# A nanobody against phytanoyl-CoA dioxygenase

An arginine, with its long stem and positively charged tip, stood out at a site made largely of loops on phytanoyl-CoA dioxygenase from a Poribacteria bacterium. That protein, or possibly one domain of it, was the target of a nanobody design. All structures and binding outcomes described here were computed, and none was measured in an assay.

Target sequence: MGPNVQLHHTKLFYKGTGKGIGFPMHQDAAWMRHEQNSQLAAIIHLTDATEEMGCLKIYPKSHQLGHFPLFNQRGRYLYPDLYPIDRATAVPVRRGQVLFFHYLTIHGSDINYSKQIRKTVLIQVNDPTDKSINGQHDRGHSQGLMLAGSSAF

Starting nanobody: QVQLQESGGGLVQAGGSLRLSCAASGRTFGIIVMAWFRQTPGKEREFVAAINGDNGATLYADSVKGRLTISRGNAKNTVSLQMNVLKPDDTAVYYCAADQYVRGSDKQYWGQGTQVTVSS

A model of the two together, with the target as the first chain:
Amino acid sequence: MGPNVQLHHTKLFYKGTGKGIGFPMHQDAAWMRHEQNSQLAAIIHLTDATEEMGCLKIYPKSHQLGHFPLFNQRGRYLYPDLYPIDRATAVPVRRGQVLFFHYLTIHGSDINYSKQIRKTVLIQVNDPTDKSINGQHDRGHSQGLMLAGSSAF
Amino acid sequence: QVQLQESGGGLVQAGGSLRLSCAASGRTFGIIVMAWFRQTPGKEREFVAAINGDNGATLYADSVKGRLTISRGNAKNTVSLQMNVLKPDDTAVYYCAADQYVRGSDKQYWGQGTQVTVSS
């Protein structure tokens, strides 16, 4: 990510105890492809996220492979057998920590099996010169807001 | 350290077939996925097919589904790409890639590539 940072998307997540869904392994880029692949996700942790609580799981450096085809809407979330979640690296974090990953990183999470609710905020940012290609999620609230540096004209 | 060696590329007429092979050597424990990518000059490298070596699961790009088949090779840590009904658009350098995930070592490896040329 260069010195200029532009907001793309934000979302608040609650992952309830014994409930909620796991997220199968996927790349965020499937929904928000950009020409220069500059987008990063930042997950701000409002609570602890332990492995029992369904913390993020990643395949480290998997962004270096580039885009994998994600299927139509029905198949977009599913790498269940190609990149099984049980071989992914768990990334537990404490409340107040921020986890960053590239939008091409293969990642997911398990169900929250603990007695504690997991709360996080997702912020996705990109270089302002990095144009969106496929248009999905292009209408997020506050999309285009500059967080650092100057906008591209 | 893992070394990947592709073989089987060449010149073929449209409608023809080729079989590519990729063999991994060196410290190959923990390789989970082996894959084929391809690249033409001036374009971004494009995913073709991948296979999980442990369970045999596969994934294909839409542009090659039904024509190209990835499979585990006869030797351990070898994959093949059977390429049928080849089209001029399939002309590219084909790269083998391997994903290695072991405790404390998360690396991806690439071969040097093998040229496939499909003439009309």
């Amino acid at each position: 990510m260069g010195p200029n940072v532009q907001l793309h998307h934000t979302k608040l997540f609650y992952k309830g105890t014994g409930k909620g869904i796991g997220f199968p392994m996927h790349q965020d880029a499937a929904w928000m492809r950009h020409e220069q692949n500059s987008q990063l996700a930042a997950i701000i942790h409002l609570t602890d996220a332990t492995e029992e609580m369904g913390c993020l799981k990643i395949y480290p450096k998997s962004h270096q492979l580039g885009h994998f085809p994600l299927f139509n809407q029905r198949g977009r979330y599913l790498y269940p057998d190609l990149y099984p979640i049980d071989r992914a690296t768990a990334v537990p974090v404490r409340r107040g920590q921020v986890l960053f990953f590239h939008y091409l990183t293969i990642h997911g999470s398990d169900i929250n099996y603990s007695k504690q609710i997991r709360k996080t905020v997702l912020i996705q940012v990109n270089d302002p010169t990095d144009k969106s290609i496929n248009g999905q999620h292009d209408r997020g609230h506050s999309q285009g807001l500059m967080l650092a540096g100057s906008s591209a004209f | 350290q893992v070394q990947l060696q592709e073989s089987g590329g060449g010149l073929v007429q449209a409608g023809g077939s080729l079989r590519l092979s990729c063999a991994a050597s060196g410290r190959t424990f923990g390789i989970i996925v082996m894959a084929w990518f391809r690249q033409t000059p001036g374009k971004e490298r494009e995913f073709v097919a991948a296979i999980n070596g442990d369970n045999g699961a596969t994934l294909y790009a839409d542009s090659v589904k039904g024509r190209l088949t990835i499979s585990r090779g006869n030797a351990k840590n070898t994959v093949s790409l059977q390429m049928n009904v080849l089209k001029p658009d399939d002309t590219a350098v084909y790269y083998c890639a391997a994903d290695q995930y072991v405790r404390g070592s998360d690396k991806q490896y690439w071969g040097q590539g093998t040229q496939v040329t499909v003439s009309s």

Residues are numbered sequentially along each chain, without an antibody numbering scheme. In the starting model, the nanobody's CDR2 loop lay against the target's Asp81 and Leu82 and formed a salt bridge to Arg87, the arginine in question. CDR3 reached the target's Pro60, Leu65 and Tyr83, while framework aromatics covered Leu65, Phe68 and Pro69. Each variant was compared with the working design, the best found up to that point.

## Threonine in place of Asp99, tyrosine in place of Asp106

With these two CDR3 mutations, computed binding went up. Thr99 kept the aspartate's hydrogen bond and packing with the target's Tyr83, though it no longer reached Leu65. Asp106 had only rested on the target's Pro60, whereas Tyr106 also packed against Tyr59 and hydrogen-bonded to the backbone of Arg87.

Elsewhere, the nanobody's Glu44 gained a hydrogen bond to the target's Asn37, its Ile32 left Arg87, and its Tyr101 lost packing on Tyr59 and a bond to the Pro60 backbone. The longer reach of Tyr106 plausibly helped, but the mutations could not be credited separately. Both entered the working design.

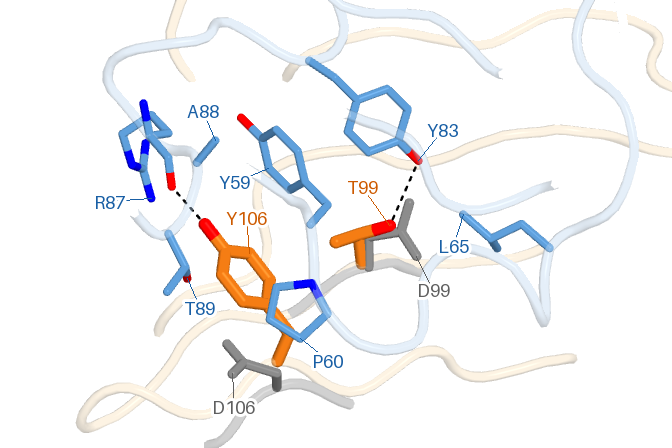
Thr99 and Tyr106 near the target's Tyr83, Tyr59, Pro60 and Arg87, with old side chains gray, new ones orange and target residues blue. Here and below, any dashes link polar atoms that lie close in one sampled model; a bond that most other predictions lack is treated as absent in the text.

## Glutamate in place of Gln108

Glutamate at this CDR3 position was predicted to weaken binding sharply. Gln108 had lain against the target's Lys61 and Leu65, and the variant could not be placed reliably. A nearby lysine might seem to invite an acid, but burying a charge beside leucine may have cost more than it returned.

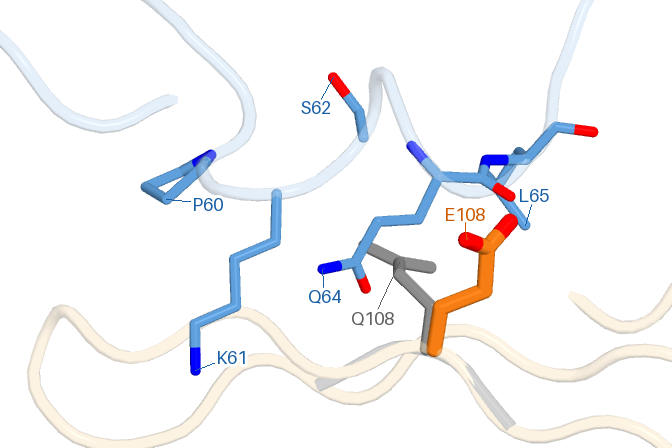
Glutamate in place of Gln108, overlaid on the earlier pose beside the target's Lys61 and Leu65.

## Isoleucine in place of Leu59, methionine in place of Tyr106

Predicted affinity fell when these mutations were combined. The nanobody's Leu59, in CDR2, had packed against the target's Pro69, Tyr79 and Leu82, while Tyr106 had supplied a ring and a hydrogen bond. No dependable pose emerged. Altered branching at 59 or loss of the tyrosine could have been responsible.

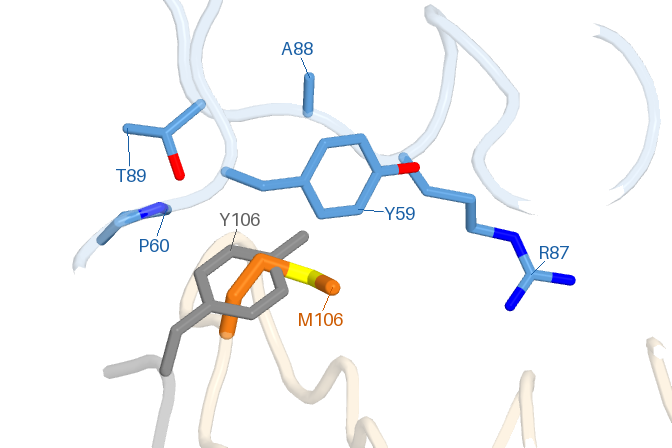
Methionine in place of Tyr106, near the target's Tyr59, Pro60 and Arg87.

## Valine in place of Thr99

Valine here in CDR3 was expected to hurt binding, and it left the pose uncertain. It resembles threonine in shape but has a methyl where threonine has a hydroxyl. Since both aspartate and threonine had hydrogen-bonded to the target's Tyr83, a side-chain oxygen appeared to matter.

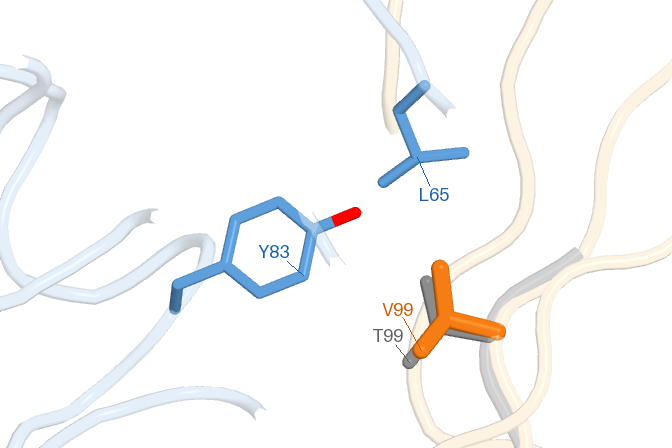
Valine in place of Thr99, superposed on the earlier pose by the target's Leu65 and Tyr83.

## Valine in place of Tyr106

Computed binding went down with valine at this CDR3 position. No convincing arrangement was found, probably because a short, nonpolar side chain could not both cover the target's Tyr59 and Pro60 and bond to the Arg87 backbone.

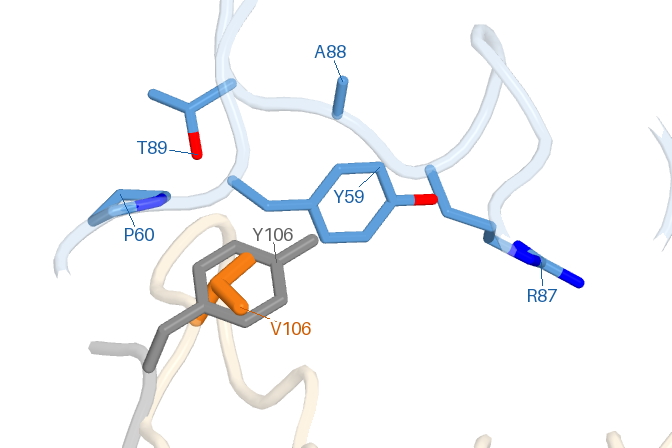
Valine in place of Tyr106, with the target's Tyr59, Pro60 and Arg87.

## Phenylalanine in place of Val33

This CDR1 mutation was predicted to destabilize the complex severely. The nanobody's Val33 had nestled against the target's Leu82 and Tyr83. With phenylalanine the model settled on no clear pose, suggesting too little room for a ring.

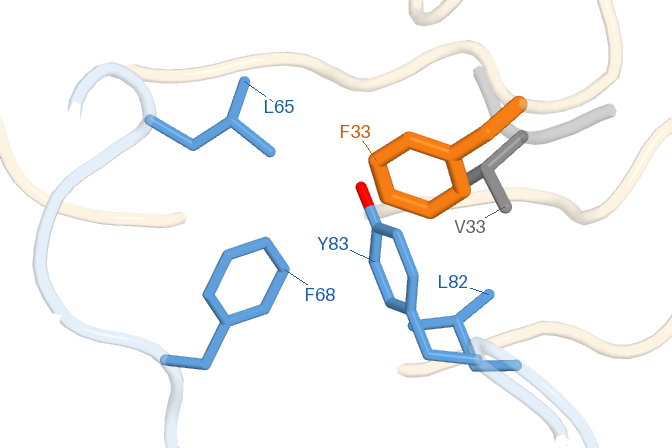
Phenylalanine in place of Val33, beside the target's Leu82 and Tyr83.

## Tryptophan in place of Ala50, tyrosine in place of Ala57

Two aromatics in CDR2 sent predicted affinity steeply down. Ala50 had touched the target's Leu82, and Ala57 its Tyr79 and Asp81. The variant lacked a trustworthy pose. Crowding was a likely cause, although either ring, or both, could have produced it.

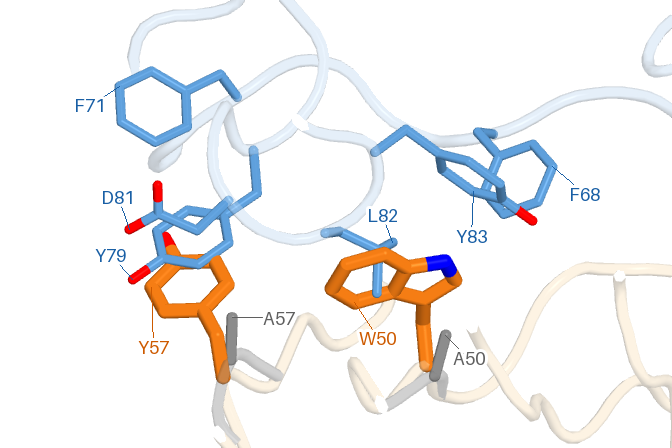
Trp50 and Tyr57, laid over the earlier pose near the target's Tyr79, Asp81 and Leu82.

## Aspartate in place of Tyr106, alanine in place of Gln108

This pair of CDR3 mutations was expected to hurt binding badly. It removed both the tyrosine that covered the target's Tyr59 and Pro60 and the glutamine that met Lys61 and Leu65, and the pose became doubtful. The starting design had docked with Asp106, so that residue alone was an incomplete explanation.

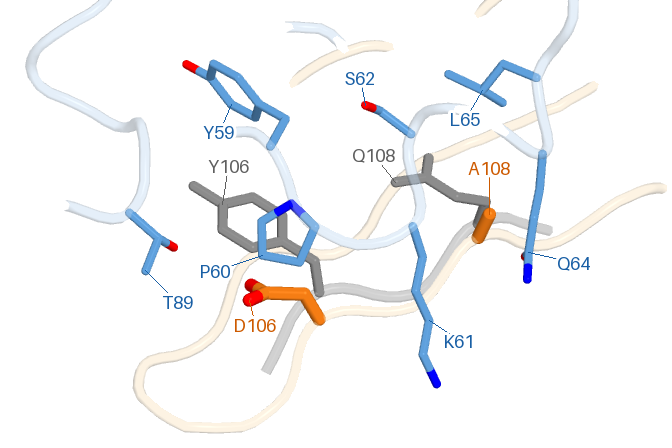
Asp106 and Ala108 among the target's Tyr59, Pro60, Lys61 and Leu65.

## Isoleucine in place of Tyr106

Isoleucine in this CDR3 position was predicted to weaken binding. It still packed on the target's Tyr59 but gave up Pro60 and the hydrogen bond to the Arg87 backbone. The nanobody's Ile32 regained contact with Arg87, without making up the difference. As with valine, hydrophobicity alone seemed a poor substitute for tyrosine's flat ring and hydroxyl.

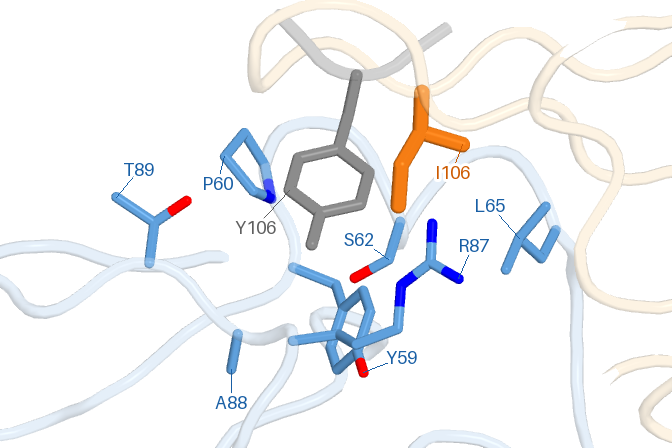
Isoleucine in place of Tyr106, near the target's Tyr59, Pro60 and Arg87.

## Isoleucine in place of Val33

Computed binding went down sharply with isoleucine in this CDR1 position. The side chain was just one carbon larger, yet the nanobody could no longer be positioned with confidence. Together with the phenylalanine result, this implied a tight size limit against the target's Leu82 and Tyr83.

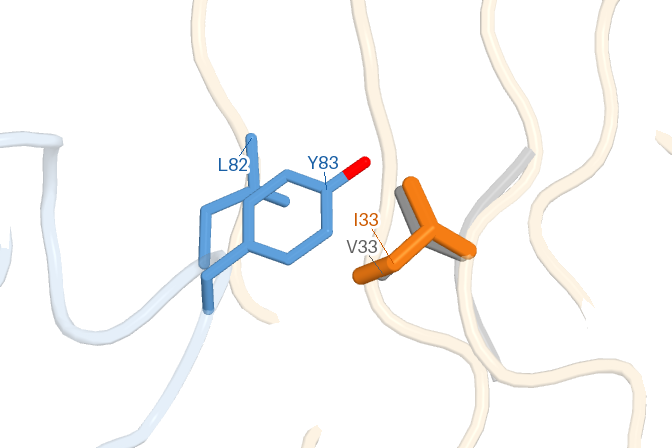
Isoleucine in place of Val33, next to the target's Leu82 and Tyr83.

## Phenylalanine in place of Asp54, proline in place of Thr99

These mutations, in CDR2 and CDR3 respectively, were predicted to destabilize the complex greatly. Phenylalanine could not reproduce the salt bridge to the target's Arg87. Proline had no hydroxyl for the target's Tyr83 and may also have distorted the loop. No reliable pose remained, and the two effects could not be separated.

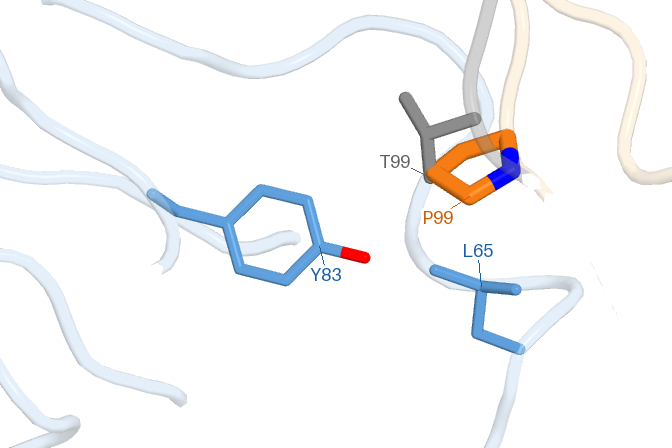
Proline in place of Thr99, set onto the earlier pose by the target's Leu65 and Tyr83.

## Aspartate in place of Asn52

Predicted affinity fell a long way with this CDR2 mutation. Asn52 had hydrogen-bonded to the backbone of the target's Asp81 and Leu82 and packed on Leu82. The aspartate variant had no secure pose. Though similar in shape, aspartate lacks the amide's hydrogen-bond donor, and its charge may have been repelled by Asp81.

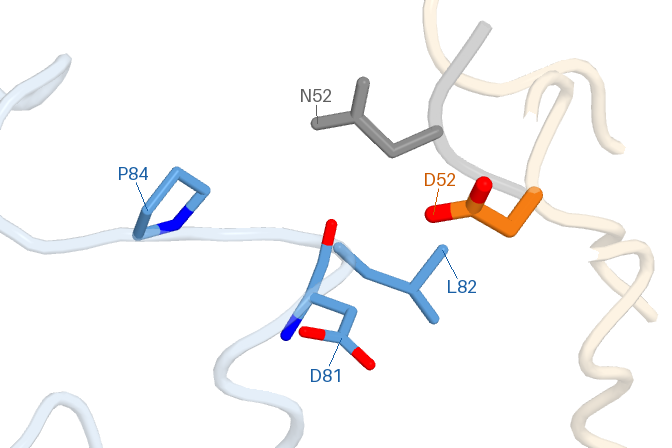
Aspartate in place of Asn52, near the target's Asp81, Leu82 and Pro84.

## Arginine in place of Asn52

Arginine at the same position was also expected to hurt binding greatly. Its charge complemented the target's Asp81, but the pose was again unresolved. The position appeared to need a compact, neutral amide fitted to the target's backbone, which neither charged residue could supply.

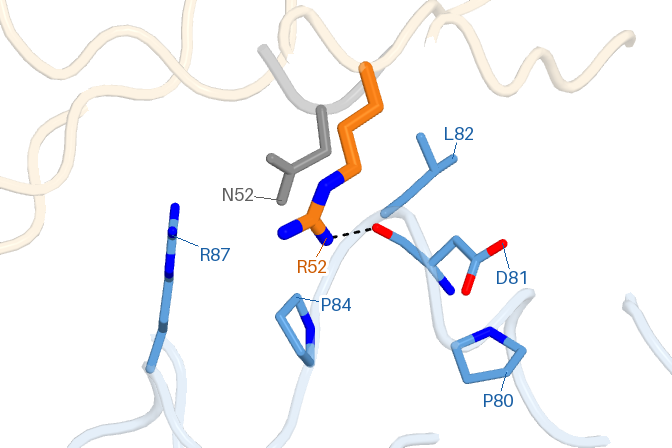
Arginine in place of Asn52, with the target's Asp81, Leu82 and Arg87.

## Isoleucine in place of Tyr101

This CDR3 mutation was predicted to strengthen binding substantially. Tyr101 had only grazed the target's Arg87, whereas Ile101 packed against it, plausibly along its hydrocarbon stem. The nanobody's Tyr106 also gained packing and a backbone hydrogen bond with the target's Thr89, so removing one ring may have let the other settle. Ile101 joined the working design.

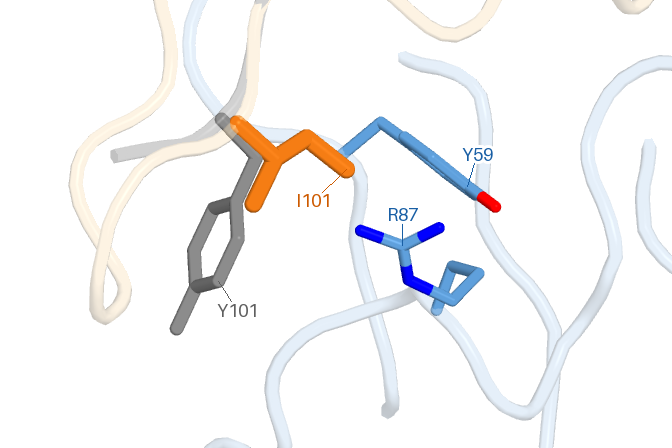
Isoleucine in place of Tyr101, beside the target's Tyr59 and Arg87.

## Threonine in place of Ile51, leucine in place of Ala57

Computed binding was essentially unchanged by these CDR2 mutations. Either residue at 51 only brushed the target's Leu82. Leu57 kept alanine's contact with the target's Asp81 and exchanged Tyr79 for Leu82, apparently an even trade. Neither mutation was retained.

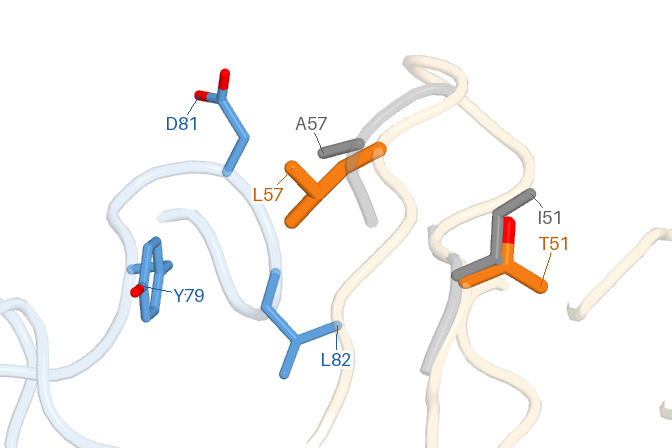
Thr51 and Leu57 near the target's Tyr79, Asp81 and Leu82.

## Leucine in place of Ala57, serine in place of Arg103

Predicted affinity held about level with this CDR2 and CDR3 pair. Neither arginine nor serine at 103 made a lasting contact. Leu57 again moved from the target's Tyr79 to Leu82, while the nanobody's Leu59 lost Leu82. Packing seemed merely redistributed, and the working design stayed as it was.

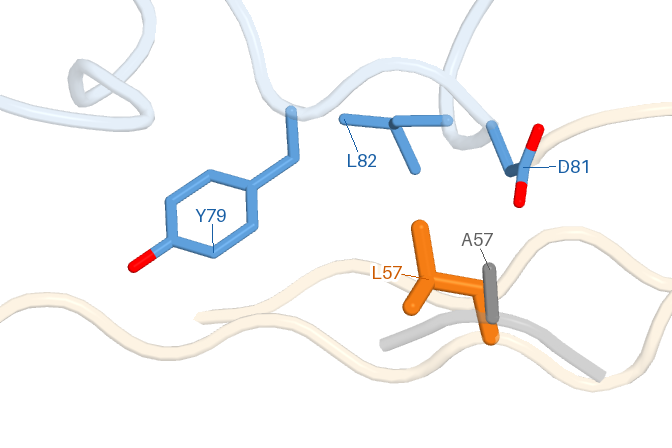
Leucine in place of Ala57, by the target's Tyr79, Asp81 and Leu82.

## Proline in place of Ile51, asparagine in place of Asp54

Together these CDR2 mutations were predicted to weaken binding drastically, and no credible pose was obtained. Asparagine removed the charge that had paired with the target's Arg87. Ile51 had scarcely met the target's Leu82, but proline could have disrupted the backbone beside the nanobody's Asn52. Either change might have explained the loss.

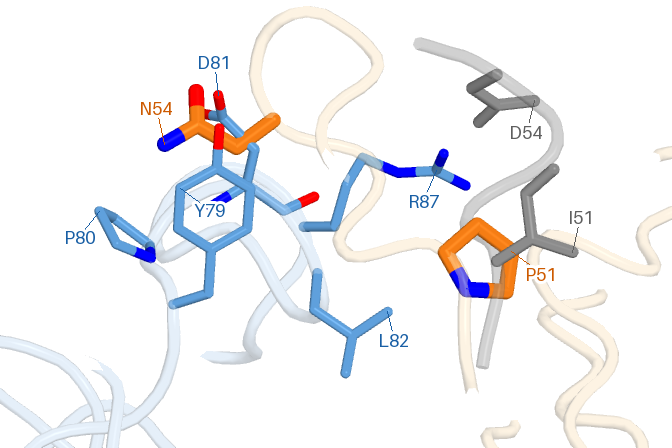
Pro51 and Asn54, overlaid on the earlier pose near the target's Asp81, Leu82 and Arg87.

## The resulting design and what the target favored

The best design carried Thr99, Ile101 and Tyr106, all in CDR3. Its predicted binding was far stronger than that of the starting nanobody, although its interface was modelled with only moderate confidence.

Final nanobody: QVQLQESGGGLVQAGGSLRLSCAASGRTFGIIVMAWFRQTPGKEREFVAAINGDNGATLYADSVKGRLTISRGNAKNTVSLQMNVLKPDDTAVYYCAATQIVRGSYKQYWGQGTQVTVSS

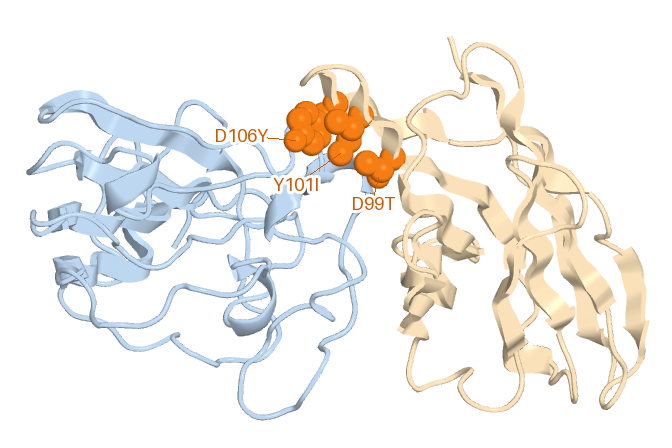
The final complex, with the target pale blue, the nanobody pale orange and side chains that differ from the start as orange spheres.

The predictions favored meeting the target's Arg87 in complementary ways: branched hydrophobic packing from the nanobody's Ile101, a backbone hydrogen bond from Tyr106, and a salt bridge from Asp54, although Asp54 was never changed alone. Tyrosine was preferred at 106, where it also spanned the target's Tyr59, Pro60 and Thr89.

Around the target's Asp81, Leu82 and Tyr83, the models favored compact side chains, namely valine at nanobody position 33, asparagine at 52 and hydroxyl-bearing threonine at 99. Neutral glutamine suited 108, beside the target's Lys61 and Leu65. The framework's Phe37, Phe47 and Trp110 covered the hydrophobic patch of Leu65, Phe68 and Pro69, and Glu44 paired with the target's Arg33, but these positions went untested.

The predictions argued against extra bulk at 33, either charge at 52, an acid at 108, and aliphatic replacements at 99 or 106. Paired aromatics at 50 and 57 and the proline-containing combinations also fared poorly, while variants with leucine at 57 offered no computed gain.